Student: What is the target, and where is its site?

Tutor: It is a DUF1269 domain-containing protein from Kribbella, possibly just one domain of it. The site spans an acidic helical stretch, largely hydrophobic strand residues and nearby loops.

Student: Here is the target sequence: MAEQDAEPVLGPIDLLVVEIPPSGPGPRGFAALLHLAERDLVRILDFEVLSKTTDGEISLITAEAEAMPELTRFAGSSSGLLDADDLREAGAFIAPGCKGVVVIYENEWIVSMEAVLRQEGARLVAAGRIPAADFEAALGQD

And here is the starting 85-residue minibinder: RFLFIADEENNPGIDDEEREFDSLAEARAYARERAEEYRDSLEVEELAMFLLMFPGRDGNSWLVLAMIYSRRGLLAQLEFRIIRL

This is the structural model for those sequences.
């Protein structure tokens, strides 16, 4: 009898760092992320909110309803995957006086598609990522 | 006891390596050091690196992803494993 070994994370993992201006997040961008997660197209693995002071100091903050109501729906998704070094790296993308959001997610739609294809006798034999800048350069779009 | 594993098949440009540590924190720190050495070998400035660690289903293994970004997006990704012995 074959036994299943422990599996690592199944789908491709991606990370986003979003700079939030002092006026707060836009009303719809993170609602769009929630919609994708609710449809099982992505799985949010970690959602963290950062504050960068005008002096450049980085700290984690919570998405409290009073401060950032658009983000409260993600409060249960803070998994602590980022250590202090990771937070410093993310903070380098954030202008002083702004906040940031770091989202780590799995692309579940690929896993689901591959499962269906396999049941029909097809097999995903290669997958990769091409950065948009590299693709544009290859097409000669200067 | 924790075993760090780097596998050349999953990490072109990284030699196979296994190394034991007394704690998970030490193994994680070593994984970061190895990833930083790789990042530095790329000779590209202004790279950001994130080290993500995911526990396996059996609770005795971890997948470690070192994700290296340039301003144009994901430049490279390394995959290591840590196993409790």
């Amino acid at each position: 009898m074959a036994e299943q070994d422990a599996e690592p994370v199944l789908g491709p993992i991606d990370l986003l760092v979003v700079e939030i201006p002092p006026s707060g997040p836009g009303p719809r961008g993170f609602a769009a992320l929630l919609h994708l997660a609710e449809r099982d197209l992505v799985r949010i693995l970690d959602f963290e909110v950062l504050s960068k002071t005008t002096d450049g100091e980085i700290s984690l903050i919570t998405a409290e309803a009073e401060a950032m109501p658009e983000l409260t729906r993600f409060a249960g998704s803070s998994s602590g995957l980022l250590d202090a070094d990771d937070l410093r790296e993310a903070g380098a993308f954030i202008a002083p006086g702004c906040k940031g959001v770091v989202v780590i997610y799995e692309n579940e739609w690929i896993v689901s598609m591959e499962a269906v294809l396999r049941q029909e006798g097809a097999r995903l034999v290669a997958a990769g990522r091409i950065p948009a800048a590299d693709f544009e350069a290859a097409l000669g779009q200067d | 006891r924790f075993l760090f594993i780097a596998d050349e098949e999953n990490n072109p440009g990284i030699d196979d390596e296994e190394r034991e540590f007394d704690s998970l924190a030490e193994a994680r720190a070593y994984a970061r050091e190895r990833a930083e050495e790789y990042r530095d070998s790329l000779e590209v400035e202004e790279l950001a690196m994130f080290l993500l660690m995911f526990p396996g289903r059996d609770g005795n293994s971890w997948l470690v992803l070192a994700m290296i970004y340039s301003r144009r997006g994901l430049l490279a990704q390394l995959e290591f494993r840590i196993i409790r012995l």

How are mutations judged?

Tutor: Each candidate is compared with the template, the best binder so far. Both the structures and the changes in binding come from a computational model, not from measurement.

Student: The starting binder has no reliable placement on the target. Describe the change in predicted affinity from Leu51Met + Phe54Trp, in its third strand.

Tutor: Predicted affinity falls. The placement stays uncertain, so no contact explains it.

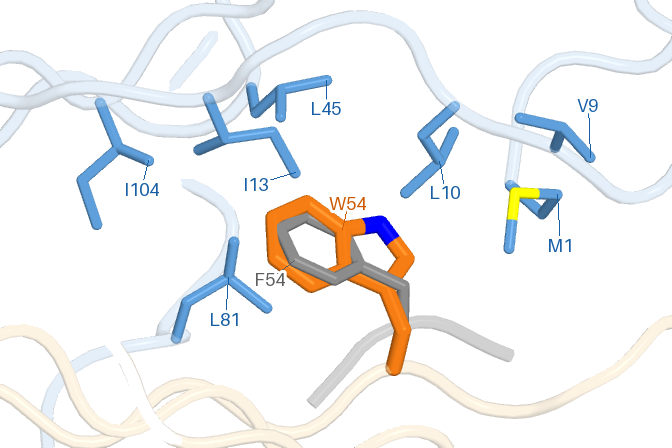
Phe54Trp near target Leu10, Ile13, Leu45 and Leu81, with the old side chain gray, the new one orange and target residues blue. These views use one predicted model apiece and draw its polar contacts as dashes; the text goes by what most predictions agree on, which may be fewer bonds.

Student: Would you expect Phe54Trp + Arg72Ser, the latter in a loop, to destabilise the complex? Neither original residue has a known partner.

Tutor: Yes, it is likely destabilised, again with no trustworthy pose to interpret. We keep the starting binder.

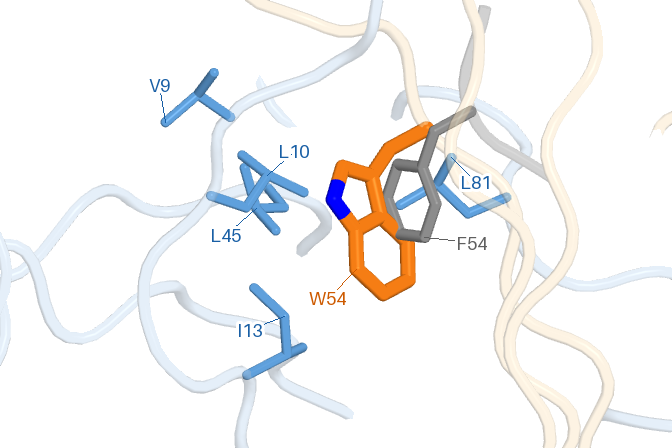
Phe54Trp beside target Val9, Leu10, Ile13, Leu45 and Leu81.

Student: Classify Leu52Tyr + Met67Gly + Tyr69Ala, in the third and fourth strands of that unplaced binder: enhancing, neutral or detrimental?

Tutor: Detrimental, by prediction. Glycine and alanine may weaken the sheet, but the docking remains too uncertain to say.

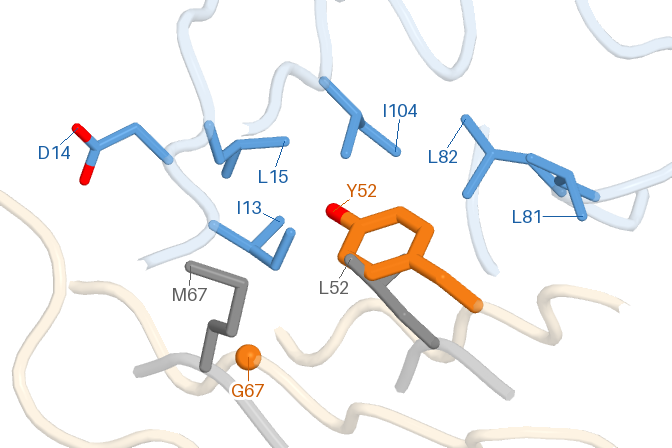
Leu52Tyr and Met67Gly with target Ile13, Leu15, Leu81 and Ile104.

Student: What happens to predicted affinity with Met49Val? This third-strand methionine has no dependable contacts either.

Tutor: It rises, and this becomes the template. The binder now has a credible pose, with the Val49 backbone hydrogen-bonded to target Glu89. Valine favors strands, so it may steady this edge of the sheet.

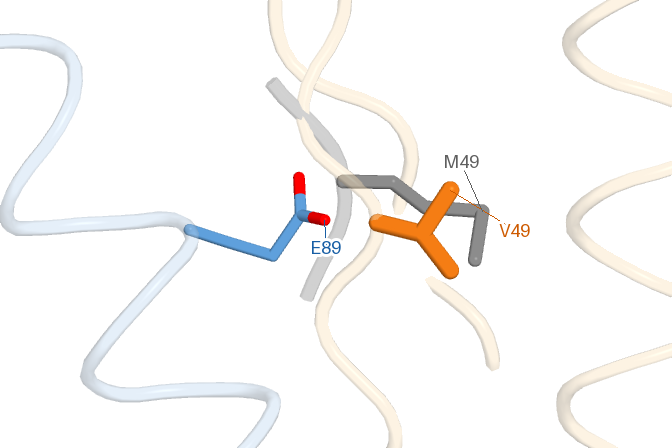
Met49Val next to target Glu89.

Student: Would Ala48Arg + Leu74Phe destabilise the complex? Third-strand Ala48 rests on target Glu89 and Phe93, while fifth-strand Leu74 grazes target Arg129.

Tutor: No, it is likely stabilised, and both carry forward. Arg48 keeps those partners, reaches target Ala92 and forms a salt bridge with Glu89, while Phe74 lies against Arg129. Binder Arg71 gains a hydrogen bond to Ala92's backbone, binder Arg72 pairs with target Glu136, and binder Glu36 no longer sits close to the like-charged Glu89. Better charge matching and packing may both contribute.

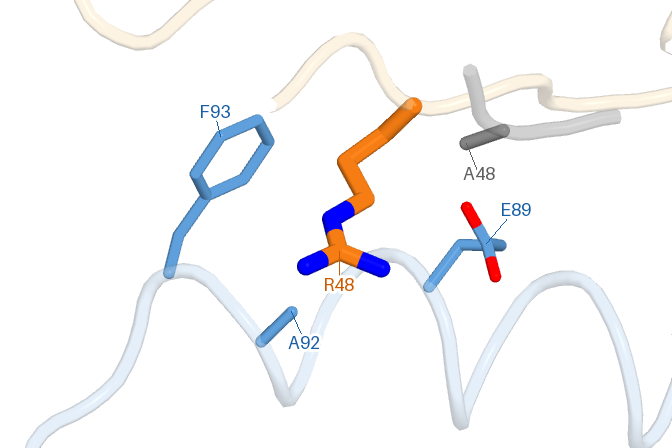
Ala48Arg with target Glu89, Ala92 and Phe93.

Student: How would you classify Asn10Arg + Leu75Val? Loop residue Asn10 has no lasting partner, and fifth-strand Leu75 brushes target Pro131.

Tutor: Enhancing, in the model, so both join the template. Arg10 forms a salt bridge with target Glu7 and Val75 still brushes Pro131, though binder Arg57 loses a hydrogen bond to target Ala6. The charge pair is a plausible cause, but it isn't tested alone.

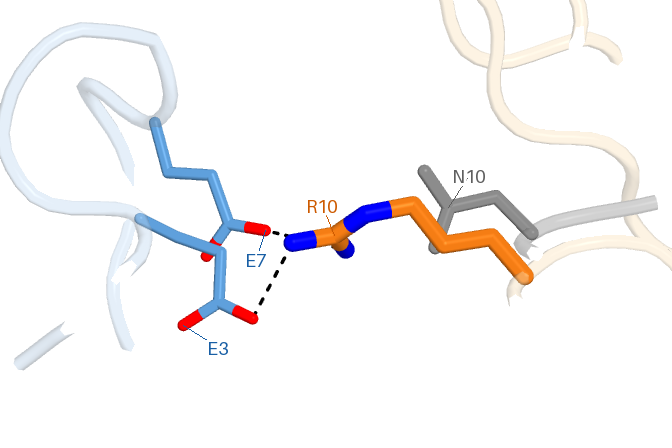
Asn10Arg near target Glu3 and Glu7.

Student: Describe the predicted effect of Met67Gln + Tyr69Arg. Both original residues press on target Leu15, and Tyr69 hydrogen-bonds to its backbone.

Tutor: Predicted affinity falls. Gln67 trades Leu15 for a hydrogen bond to target Ile13's backbone. Arg69 keeps the Leu15 contacts and pairs with target Asp14, but approaches the positive target Arg129. Binder Phe50 and Leu52 also lose packing on target Asp86 and Leu81, respectively. The new polar bonds probably don't repay the repulsion and lost packing.

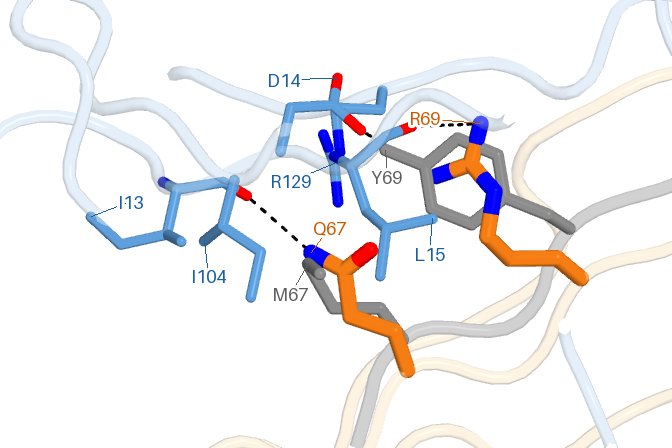
Tyr69Arg and Met67Gln among target Ile13, Asp14, Leu15 and Arg129.

Student: Would you expect Phe54Trp + Pro55Phe to destabilise the complex? Phe54 now nestles among target Pro8, Ile13, Leu45 and Leu81, and Pro55 skims Pro8.

Tutor: Yes, that is likely, so both are dropped. Trp54 keeps only Ile13 and adds target Leu10, while Phe55 finds no stable partner. Although binder Arg57 regains its bond to target Ala6, tryptophan seems to fit this hydrophobic patch poorly.

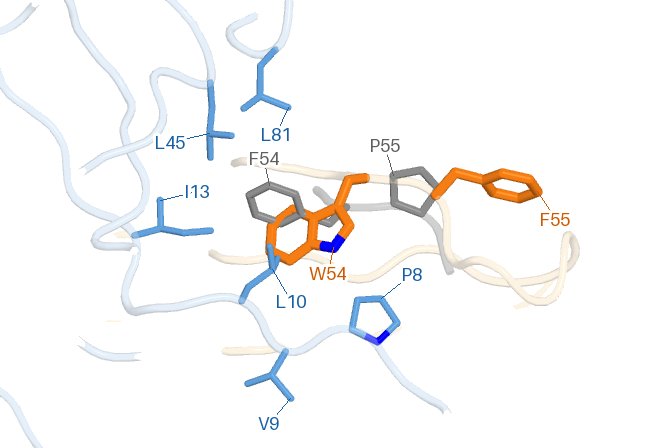
Phe54Trp and Pro55Phe with target Pro8, Leu10, Ile13, Leu45 and Leu81.

Student: Is Leu51Val enhancing, neutral or detrimental? The Leu51 backbone hydrogen-bonds to target Asp86.

Tutor: It is predicted to be enhancing, and it stays. That bond persists and binder Arg32 loses a salt bridge with target Asp83, so contacts don't explain the gain. As at position 49, valine may firm up the strand.

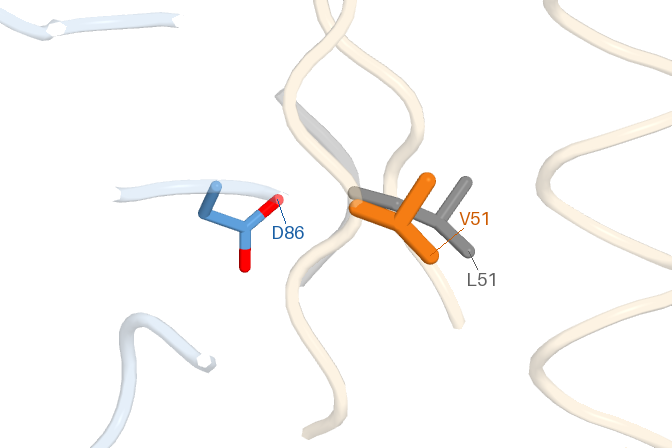
Leu51Val beside target Asp86.

Student: How does predicted affinity respond to Leu52Trp + Tyr69Arg? Leu52 sits against target Leu81 and Ile104. Tyr69 covers target Leu15 and hydrogen-bonds to its backbone and to target Asp14 and Arg129.

Tutor: It falls sharply. Trp52 adds target Leu45 and Leu82, but binder Phe54 loses target Ile13 and Leu81, suggesting crowding. Arg69 pairs with Asp14 but abandons Leu15 and again nears Arg129, from which binder Phe74 separates. Either mutation could be responsible, and small gains elsewhere don't compensate.

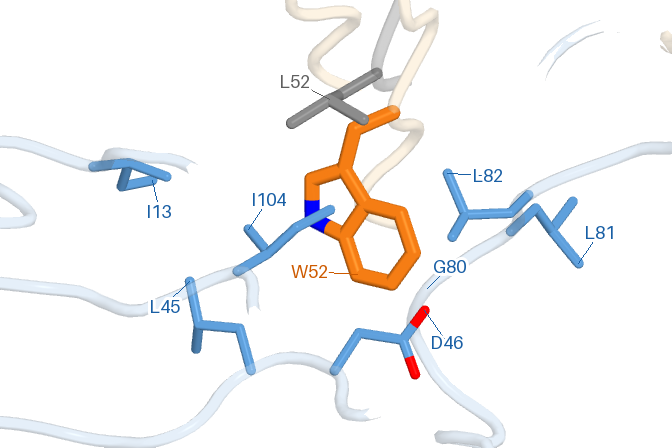
Leu52Trp among target Leu45, Leu81, Leu82 and Ile104.

Student: Would Phe54Tyr alone destabilise the complex? The phenylalanine contacts target Ile13, Leu45 and Leu81.

Tutor: Yes, the model expects so, and phenylalanine stays. Tyr54 loses all three and rests on target Leu10. Its hydroxyl is probably hard to bury here. Like tryptophan, it is larger and more polar than phenylalanine.

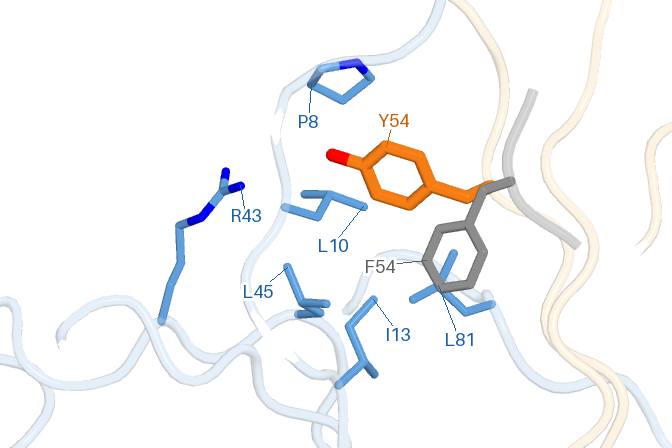
Phe54Tyr with target Leu10, Ile13, Leu45 and Leu81.

Student: Classify Arg28Lys + Ser61Thr + Arg72Glu. Arg28, in the first helix, forms salt bridges with target Asp83 and Asp86. Fourth-strand Ser61 has no regular partner, and Arg72 pairs with target Glu136.

Tutor: The prediction is enhancing, and all three enter the template. Lys28 keeps only Asp83, Thr61 grazes target Ala6 and Glu7, and Glu72 has no steady contact. Binder Arg10's bridge to Glu7 reappears, binder Arg57 bonds backbone to backbone with Ala6, and binder Phe54 exchanges target Ile13 for Leu10. A better hold near the target's N-terminus may outweigh the lost bridges, but no single mutation can be credited.

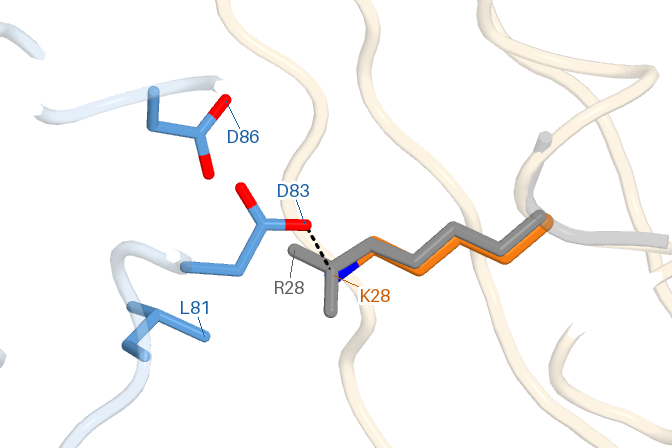
Arg28Lys near target Leu81, Asp83 and Asp86.

Student: Describe the change in predicted affinity from Val44Asn, at a loop position with no lasting target contact.

Tutor: Predicted affinity holds about steady, and the template is unchanged. Asn44 also stays off the target, which probably explains it.

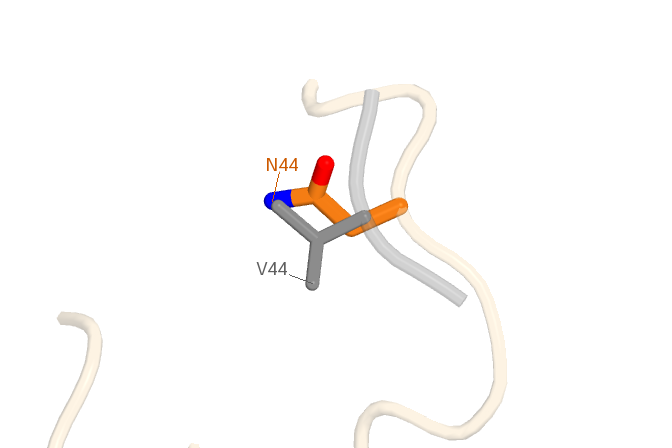
Val44Asn, with no target residue close enough to draw.

Student: Would Leu42Lys + Val44Asn + Glu46Asp destabilise the complex? Of these loop residues, only Glu46 reaches the target, just touching Phe93.

Tutor: No, stability likely stays about the same, so they aren't adopted. None of the new residues holds a contact, suggesting these positions matter little to the interface.

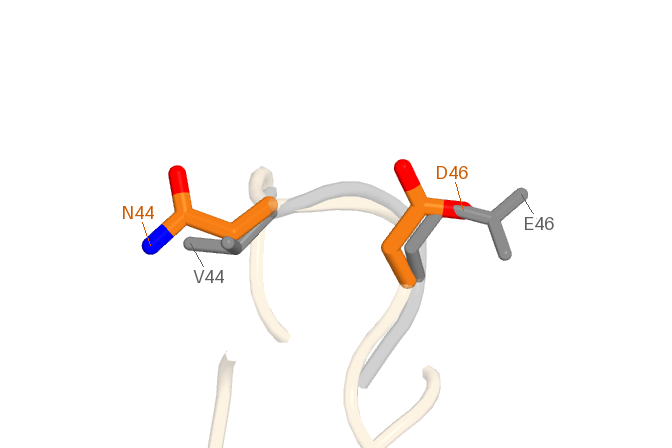
Glu46Asp and Val44Asn, with no target residue within drawing range.

Student: Where would you class Leu52Tyr + Pro55Leu? Leu52 still meets target Leu81 and Ile104, and Pro55 lightly touches target Pro8.

Tutor: As detrimental, on the computed result. Tyr52 adds target Ile13 and Leu55 still skims Pro8. A few contacts form elsewhere, but binder Arg57 loses its backbone bond to target Ala6. Every aromatic at 52 fares worse, perhaps through bulk, though always alongside other mutations.

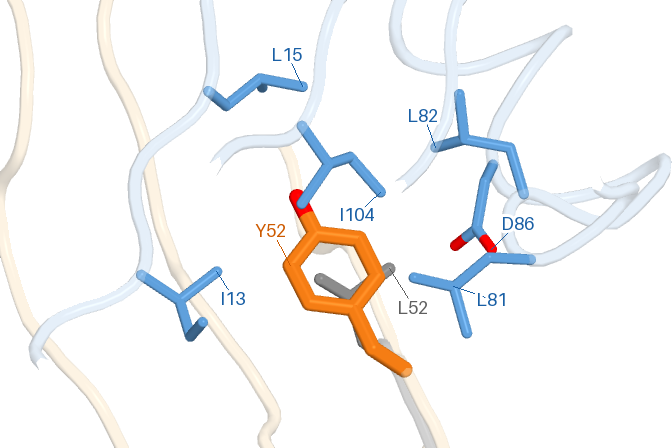
Leu52Tyr with target Ile13, Leu15, Leu81 and Ile104.

Student: What does Met67Leu do to predicted affinity? Met67 lies across target Ile13 and Leu15.

Tutor: It holds roughly steady, and methionine stays. Leu67 only grazes Ile13, but binder Tyr69 gains packing on target Phe93, which may offset the loss.

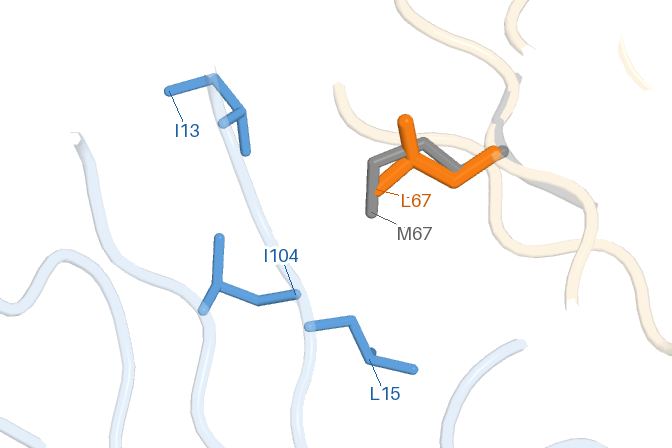
Met67Leu near target Ile13, Leu15 and Ile104.

Student: Which design is best overall?

Tutor: The template carrying Asn10Arg + Arg28Lys + Ala48Arg + Met49Val + Leu51Val + Ser61Thr + Arg72Glu + Leu74Phe + Leu75Val. It is predicted to bind far better than the start, with a confidently modelled interface. Its sequence is: RFLFIADEERNPGIDDEEREFDSLAEAKAYARERAEEYRDSLEVEELRVFVLMFPGRDGNTWLVLAMIYSREGFVAQLEFRIIRL

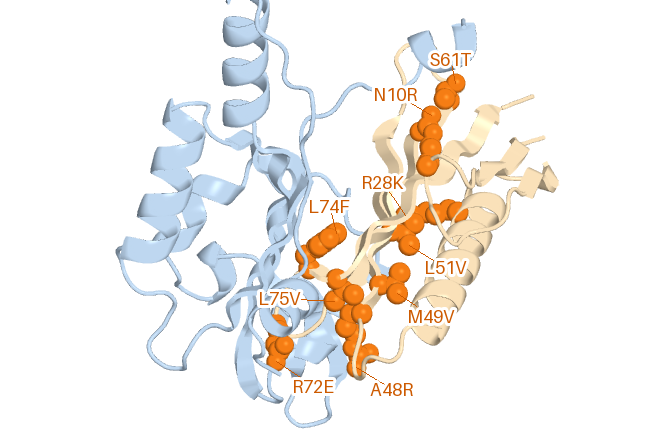
The final complex, with the target pale blue, the binder pale orange and side chains that differ from the start as orange spheres.

Student: So what does this target want from a binder?

Tutor: The predictions favor a hydrophobic sheet bordered by positive charges. Valines at binder positions 49 and 51 suit a strand whose backbone bonds to target Glu89 and Asp86. Binder Phe50 covers target Leu15, Ala90 and Phe93, Leu52 meets Leu81 and Ile104, and Phe54 meets Leu10, Leu45 and Leu81. On the next strand, binder Leu65, Met67 and Tyr69 cover target Ile13 and Leu15, with leucine tolerated at 67.

Around them, binder Arg10, Lys28, Arg32 and Arg48 pair with target Glu7, Asp83, Asp85 and Asp86, and Glu89, respectively. Binder Arg71 bonds to the backbone of target Ala92 and Phe93, and binder Phe74 rests on target Arg129.

The predictions discourage tyrosine or tryptophan at binder position 54. Less certainly, since these appear only in combinations, they also discourage aromatics at 52, glycine or glutamine at 67, and replacing Tyr69, particularly with an arginine that faces target Arg129.